# Mutations in a minibinder against a bacterial DUF4440 domain-containing protein

Target sequence: MSFQDETAAFFANYVDAFARRDADALSELWEPVGLFPSPGGNFAMPREAFRDHCVTLMDFYRQQGVVRPLGKLLSASELFPNVAQARMAYRMEGEAGALIAEWEHVYILRRSDRWRISLTIADGEMAAWTARGAQL

Starting binder sequence: SNLTPEEIMLKFSKEVKEMLPGMTLDEAVDLYKAYPEKANEKDHVSFDEFKQLAIDANGDLAKVSDEELQNAHVKFIFRFAGGI

Backbone model:
Amino acid sequence: MSFQDETAAFFANYVDAFARRDADALSELWEPVGLFPSPGGNFAMPREAFRDHCVTLMDFYRQQGVVRPLGKLLSASELFPNVAQARMAYRMEGEAGALIAEWEHVYILRRSDRWRISLTIADGEMAAWTARGAQL
Amino acid sequence: SNLTPEEIMLKFSKEVKEMLPGMTLDEAVDLYKAYPEKANEKDHVSFDEFKQLAIDANGDLAKVSDEELQNAHVKFIFRFAGGI
């Protein structure tokens, strides 16, 4: 299986876990500690903390009317052995396929026994929610 | 945007002040500064911890609905940690 096929399958699994609201499955697709660099901080989350983070955001998405989260792998490249970068486009749909919000995230992945996310850069998501008029 | 970290903090704090009734700008700045300090201690900030930080900044926020506090909490999450 090519690197592109492996990373597409990884993020298909990630989006599927998100769609099922399976925070445990999501956390297992991350390294034991994940990083969240942002303009406001640079936090490290062990899996239990990340699980709670996922639950909080999934509840928020439901409150915004999301019933169908979709994702598409836009690009992936192996930067050097067992370290990769990926860009995902997310589309959050409500009932009848109504677009609610869309944005992109960047991920760094590492492979030990398997690929896992080490960090994400999610700078576009807040702007996407603000543009639709969410109370943020 | 080419805002300085201070300008980003003040813009964000003004937005938080508008989300949480009765909060002054100085109190919102205090909350902005306290959040990453708590996150560094605890690896993240739960809703209950965020609520306590908010109440520490302004005790009258104990009377604000959990819905309003949770909206503010999500805004902090996006600022300091990002999405999924």

All structures and effects described here are computed predictions, and none has been tested by experiment.

## D43I

If D43I is made, binding is predicted to be poorer than for the starting sequence, which remains the parent. Asp43 lies in a binder loop and rests against target Pro46, whereas the isoleucine design has no reliable bound arrangement. A branched, nonpolar side chain may suit this loop poorly.

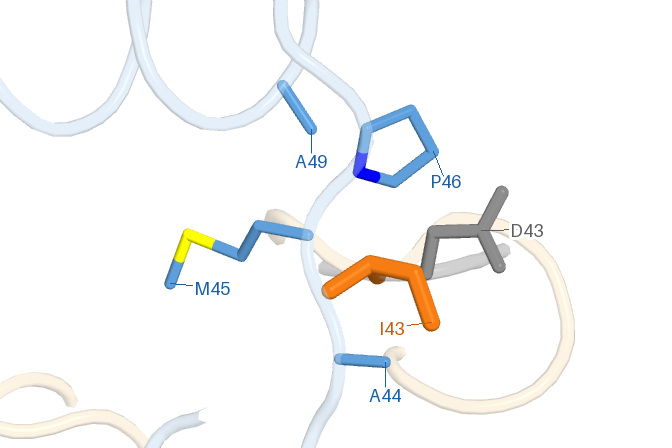
D43I, with the old side chain in gray, the new one in orange, and target Ala44, Met45, Pro46 and Ala49 in blue. In every panel, a dashed line is a polar contact in that particular model; the description keeps to bonds found in a majority of the models.

## A39M

As a result of A39M, predicted affinity rises greatly, and this design becomes the parent sequence. Both alanine and methionine at this site in binder helix 2 meet target Phe43, but the longer, flexible methionine probably covers the ring more fully. Binder Asn40 also gains contact with that ring, while binder Tyr35 loses it.

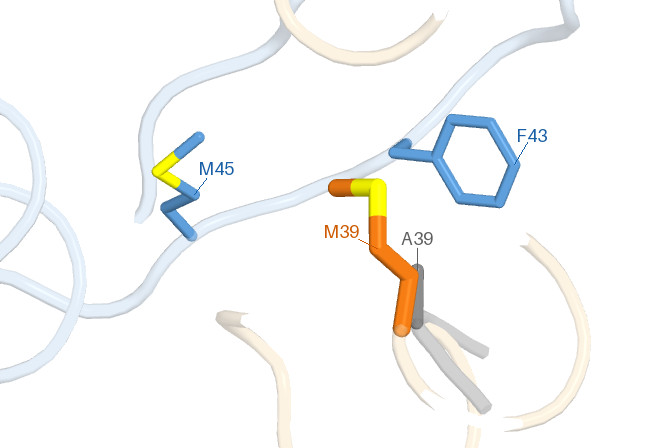
A39M beside target Phe43 and Met45.

## N71E

In the N71E variant, modelled recognition of the target is poorer, so the parent is kept. Asn71, in binder helix 5, lies against target Gln135, but glutamate finds no lasting partner. Binder Met19 and Ile77 also lose touch with target Leu136 and Leu57, respectively. A neutral amide may fit better than an acid near the target's C-terminus.

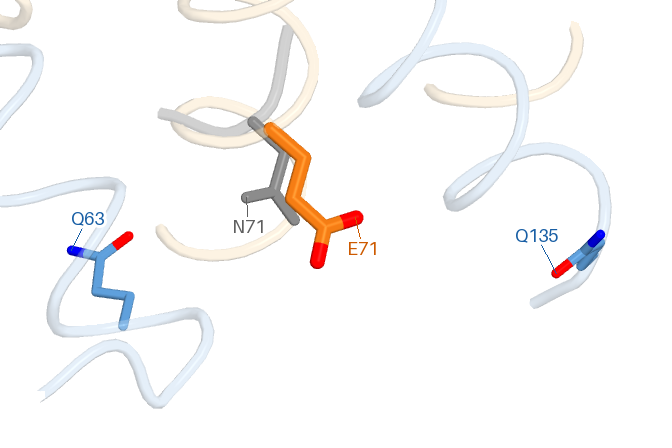
N71E with target Gln63 and Gln135.

## M39I

For M39I, the computed binding verdict is unfavorable, and methionine stays. Isoleucine still meets target Phe43, but binder Asn40 no longer does, and a new hydrogen bond from binder Gln70 to target Gln63 does not compensate. Since methionine outperforms both alanine and isoleucine, reach and flexibility probably matter beyond hydrophobicity alone.

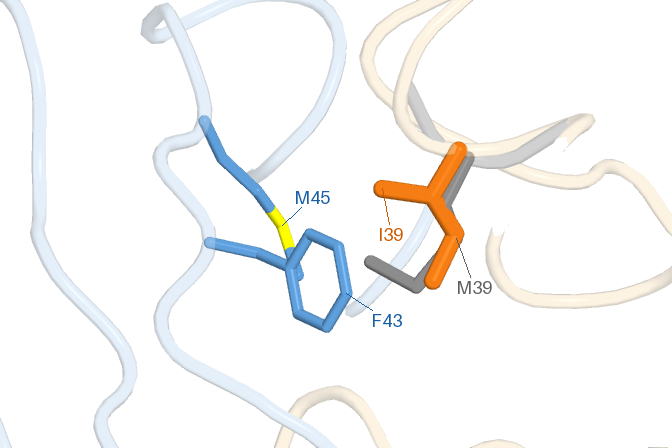
M39I beside target Phe43 and Met45.

## H44S

H44S appears to impair binding in the model and is not retained. From a binder loop, His44 contacts Ala49, Asp52 and His53 along a target helix. Serine only grazes Ala49 and is probably too small to span this surface. Elsewhere, binder Ile77 loses target Leu57, and binder Ile84 exchanges target Tyr14 and Cys54 for Tyr90.

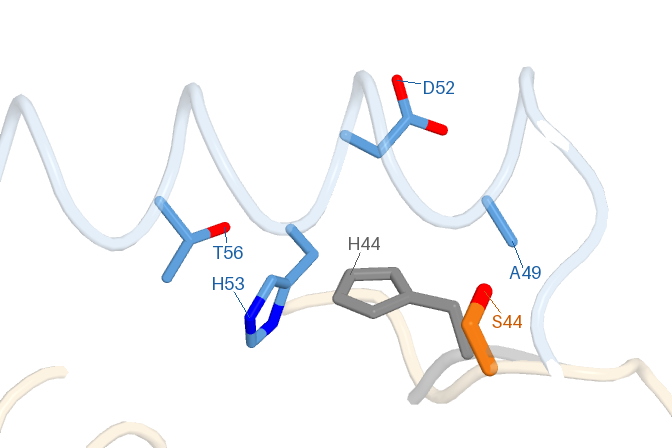
H44S with target Ala49, Asp52, His53 and Thr56.

## E68Q

The E68Q design is predicted to be a roughly equivalent binder, and the parent is unchanged. Neither glutamate nor glutamine at this position in binder helix 5 makes a persistent target contact, which is consistent with the charge mattering little.

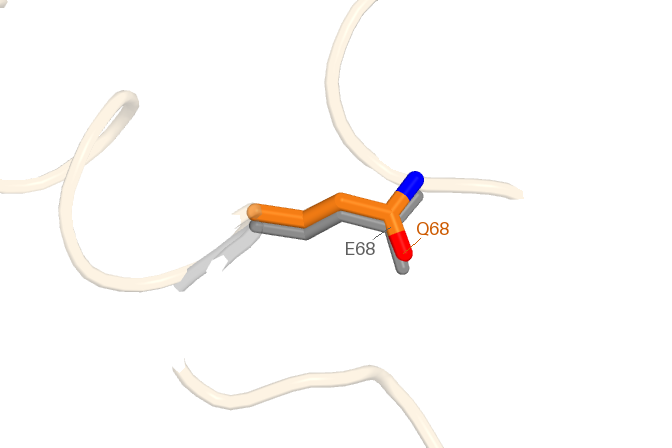
E68Q, with no target residue near enough to be drawn.

## G83H

If G83H is made, binding is expected to be far poorer, so glycine stays. In the binder's C-terminal loop, Gly83 hydrogen-bonds through its backbone to target His53. Histidine keeps that bond, contacts target Ala122 and bonds to its backbone, while binder Gln70 gains a bond to target Gln63. However, binder Gly82 loses its backbone bond to target His53. The tail may need glycine's small size or backbone freedom more than it needs extra contacts.

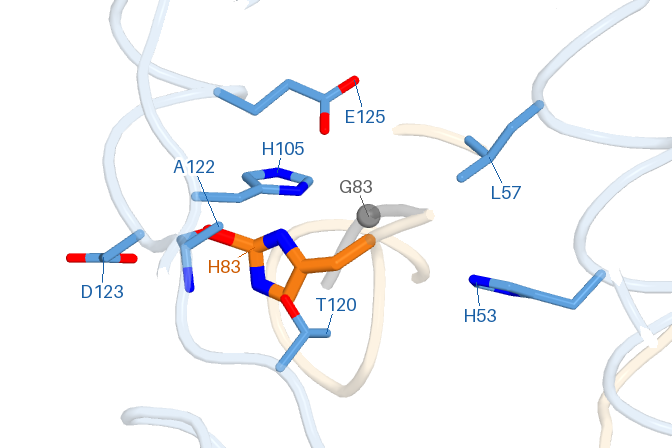
G83H among target residues including His53, His105, Ala122 and Glu125.

## H73Y

As a result of H73Y, much predicted affinity is lost, and the mutation is dropped. His73 in binder helix 5 only brushes target Thr56, whereas tyrosine presses against it. Binder Asn40 and Ile77 lose target Phe43 and Leu57, respectively, and binder Ile84 trades target Tyr14 for Tyr61, Tyr90 and Trp103. The larger ring may shift how the binder sits, although these contacts do not clearly explain so large a loss.

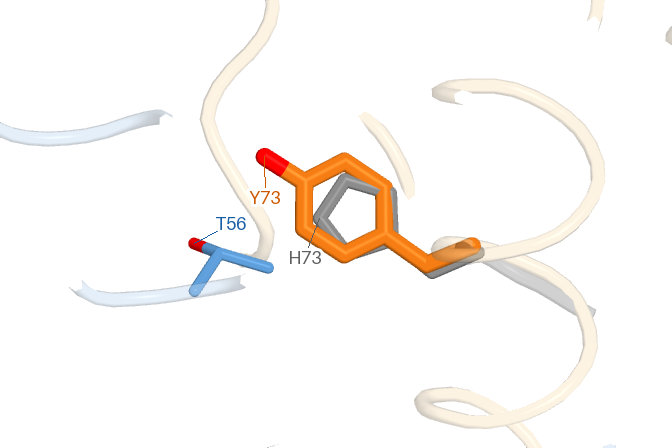
H73Y beside target Thr56.

## F78R

In the F78R variant, predicted recognition is far poorer, and the parent stands. Phe78 in binder helix 5 nestles among target Leu57, Phe60, Glu125, Met126, Trp129 and Leu136. With arginine, the binder cannot be placed with confidence. Burying a charge in this largely nonpolar pocket is probably costly, even with target Glu125 nearby.

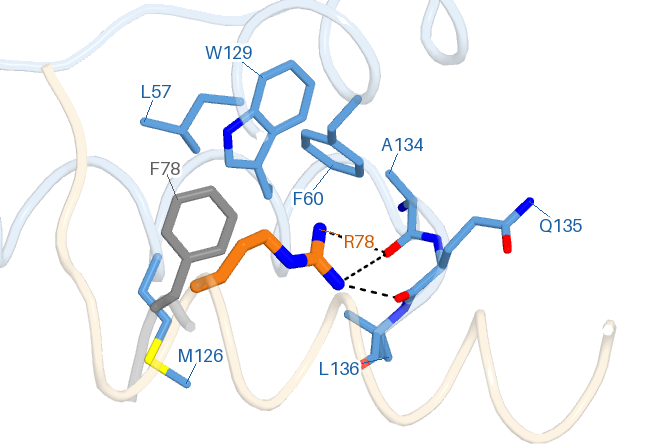
F78R among target residues including Leu57, Phe60, Met126, Trp129 and Leu136.

## H73R

For H73R, the computed verdict is strongly unfavorable, so histidine is retained. Binder His73 makes only a glancing contact with target Thr56, yet the arginine design yields no dependable complex. That contact alone does not explain the loss. Together with the tyrosine result, it suggests limited tolerance for larger side chains here.

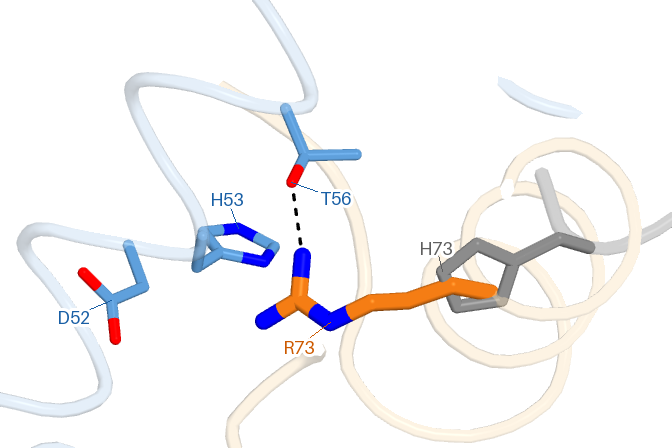
H73R with target Asp52, His53 and Thr56.

## I77P

I77P appears to impair modelled binding severely and is set aside. Binder Ile77 lies against target Thr56 and Leu57, while the proline design has no well-defined binding mode. Proline lacks the backbone amide hydrogen used in helical bonding, so it probably distorts helix 5 right beside binder Phe78.

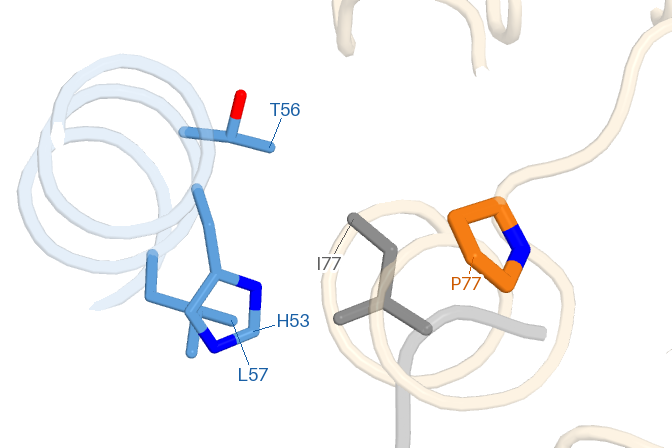
I77P laid onto the parent's pose, with target His53, Thr56 and Leu57.

## K75E

The K75E design is predicted to be a greatly impaired binder, and lysine stays. Lys75 in binder helix 5 contacts target Leu136 and hydrogen-bonds to its backbone. With glutamate, the binder's placement becomes uncertain. Leu136 ends the target chain shown, so its terminal carboxylate may attract lysine and repel glutamate.

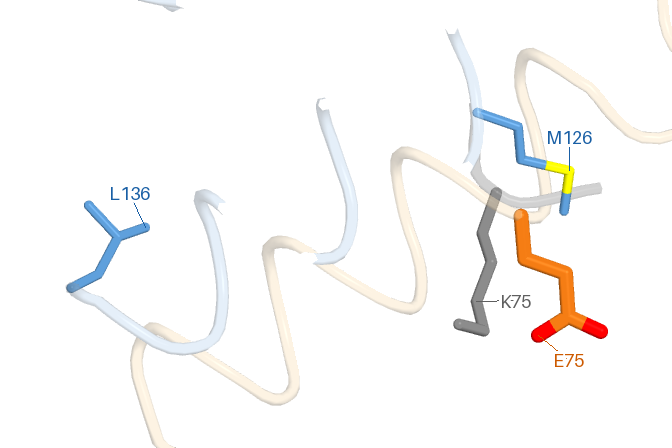
K75E with target Met126 and Leu136.

## R79H

If R79H is made, binding is predicted to be better, and the mutation joins A39M in the parent sequence. In binder helix 5, both residues form backbone hydrogen bonds with target Ser38 and Gly40 and rest against Pro39. Only arginine's packing against target Gly40 disappears. A compact ring may fit this target loop with less loss of side-chain freedom, but no added contact accounts for the gain.

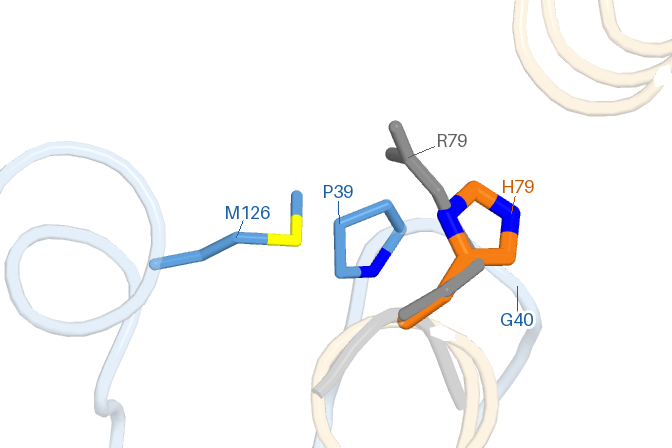
R79H with target Pro39, Gly40 and Met126.

## I8L

As a result of I8L, predicted affinity is essentially neither gained nor lost, and the parent keeps isoleucine. Ile8 in binder helix 1 scarcely reaches target Pro39. Leucine meets it more fully, and binder Asn71 picks up target Gln135, but these contacts seem to add little.

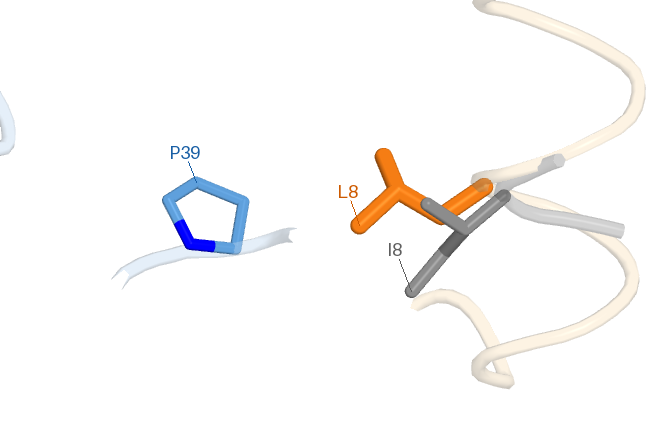
I8L beside target Pro39.

## P36Y

In the P36Y variant, computed recognition is poorer, so proline is kept. Either residue at this site in binder helix 2 contacts target Phe43. Binder Asp43 and Asn71 gain target Ala44 and Gln135, respectively, while binder Ile77 loses target Leu57. These shifts offer no clear cause, though compact, rigid proline may better preserve the local shape.

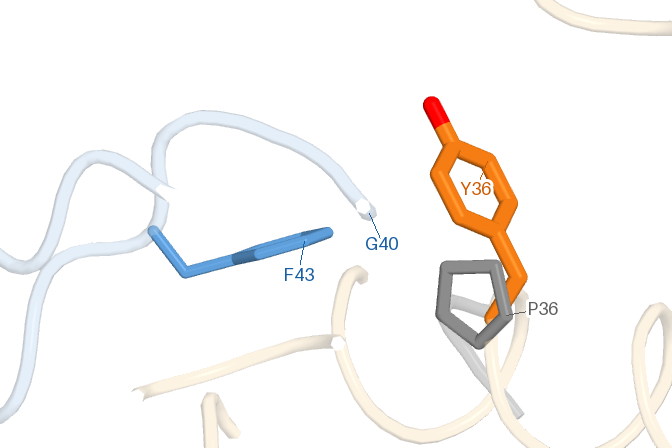
P36Y with target Gly40 and Phe43.

## F78D

For F78D, the predicted verdict is strongly unfavorable, and the parent is unchanged. Binder Phe78 occupies the pocket that includes target Leu57, Phe60, Met126 and Trp129, whereas aspartate gives no trustworthy bound structure. Both arginine and aspartate fare badly, suggesting that the site needs nonpolar bulk and tolerates neither charge.

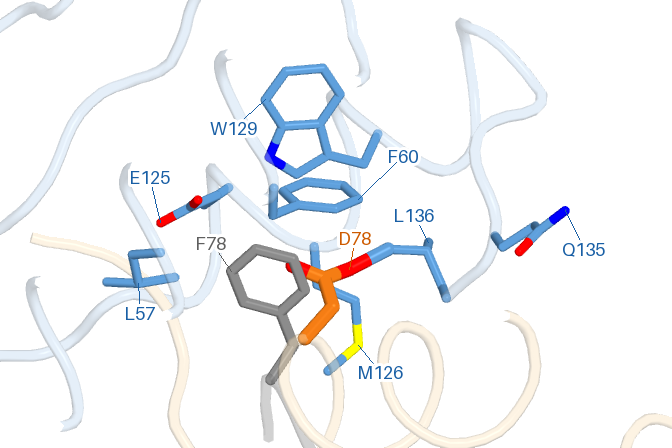
F78D among target residues including Leu57, Phe60, Glu125, Met126 and Trp129.

## D43G

D43G appears to improve binding in the model and is carried forward. Binder Asp43 rests on target Pro46, while glycine skims target Ala44, Met45, Pro46 and Ala49. Binder Ile84 leaves target Cys54, gains Tyr61 and Tyr90, and forms a backbone hydrogen bond to target Glu125. Binder Ile77 loses target Leu57, and binder His79 loses its bond to target Gly40. Given the poorer result with isoleucine at position 43, a small, flexible residue may let the loop settle and the binder adjust its fit.

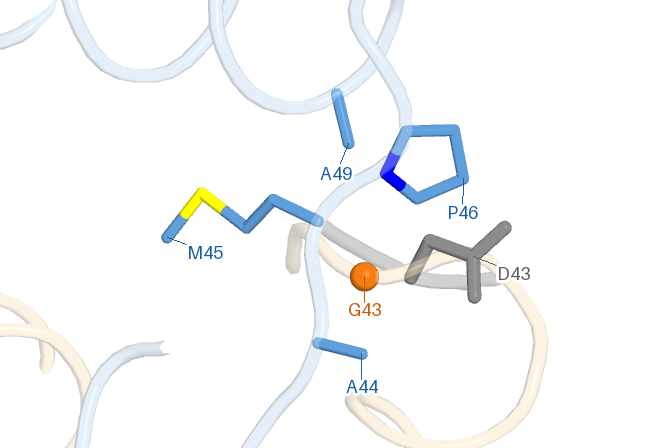
D43G with target Ala44, Met45, Pro46 and Ala49.

## A39M, R79H and D43G together

The best design overall carries A39M, R79H and D43G. It is predicted to bind far better than the starting sequence, and its interface is modelled with confidence.

Final binder sequence: SNLTPEEIMLKFSKEVKEMLPGMTLDEAVDLYKAYPEKMNEKGHVSFDEFKQLAIDANGDLAKVSDEELQNAHVKFIFHFAGGI

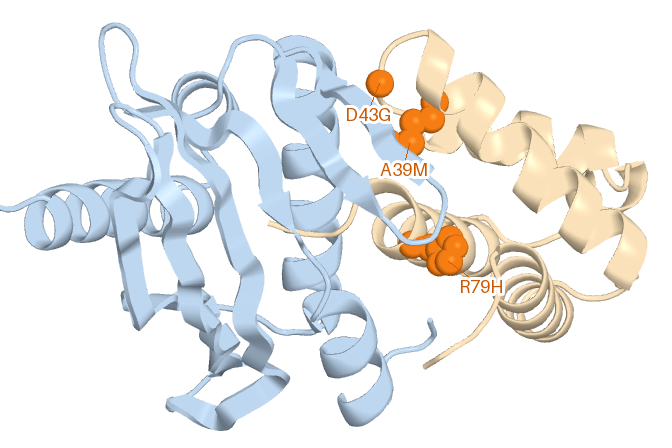
The whole final complex, with the target in pale blue, the binder in pale orange and the side chains that differ from the start as orange spheres.

## What the target wants from a binder

The predictions favor an interface built around binder helix 5. Aromatic Phe78 fills the largely nonpolar pocket around target Phe60 and Trp129, flanked by binder Val74 and Ile77. A positively charged lysine at binder position 75 meets target Leu136, and histidine is preferred to arginine at binder position 79, beside target Pro39. Neutral Asn71 in the binder hydrogen-bonds to target Gln135.

Around target Phe43, the predictions favor a long, flexible methionine at binder position 39 and a compact proline at 36. The following binder loop does best with glycine at 43 and a histidine ring at 44. In the binder's tail, Gly82 and Gly83 offer their backbones to target His53, while nonpolar Ile84 sits among target Phe18, Tyr61, Tyr90 and Trp103.

The binder changes predicted to be most harmful are a charge at 78, an acid at 75, proline at 77, and larger side chains at 73 or 83. Isoleucine at 39 or 43, glutamate at 71, serine at 44 and tyrosine at 36 are also best avoided.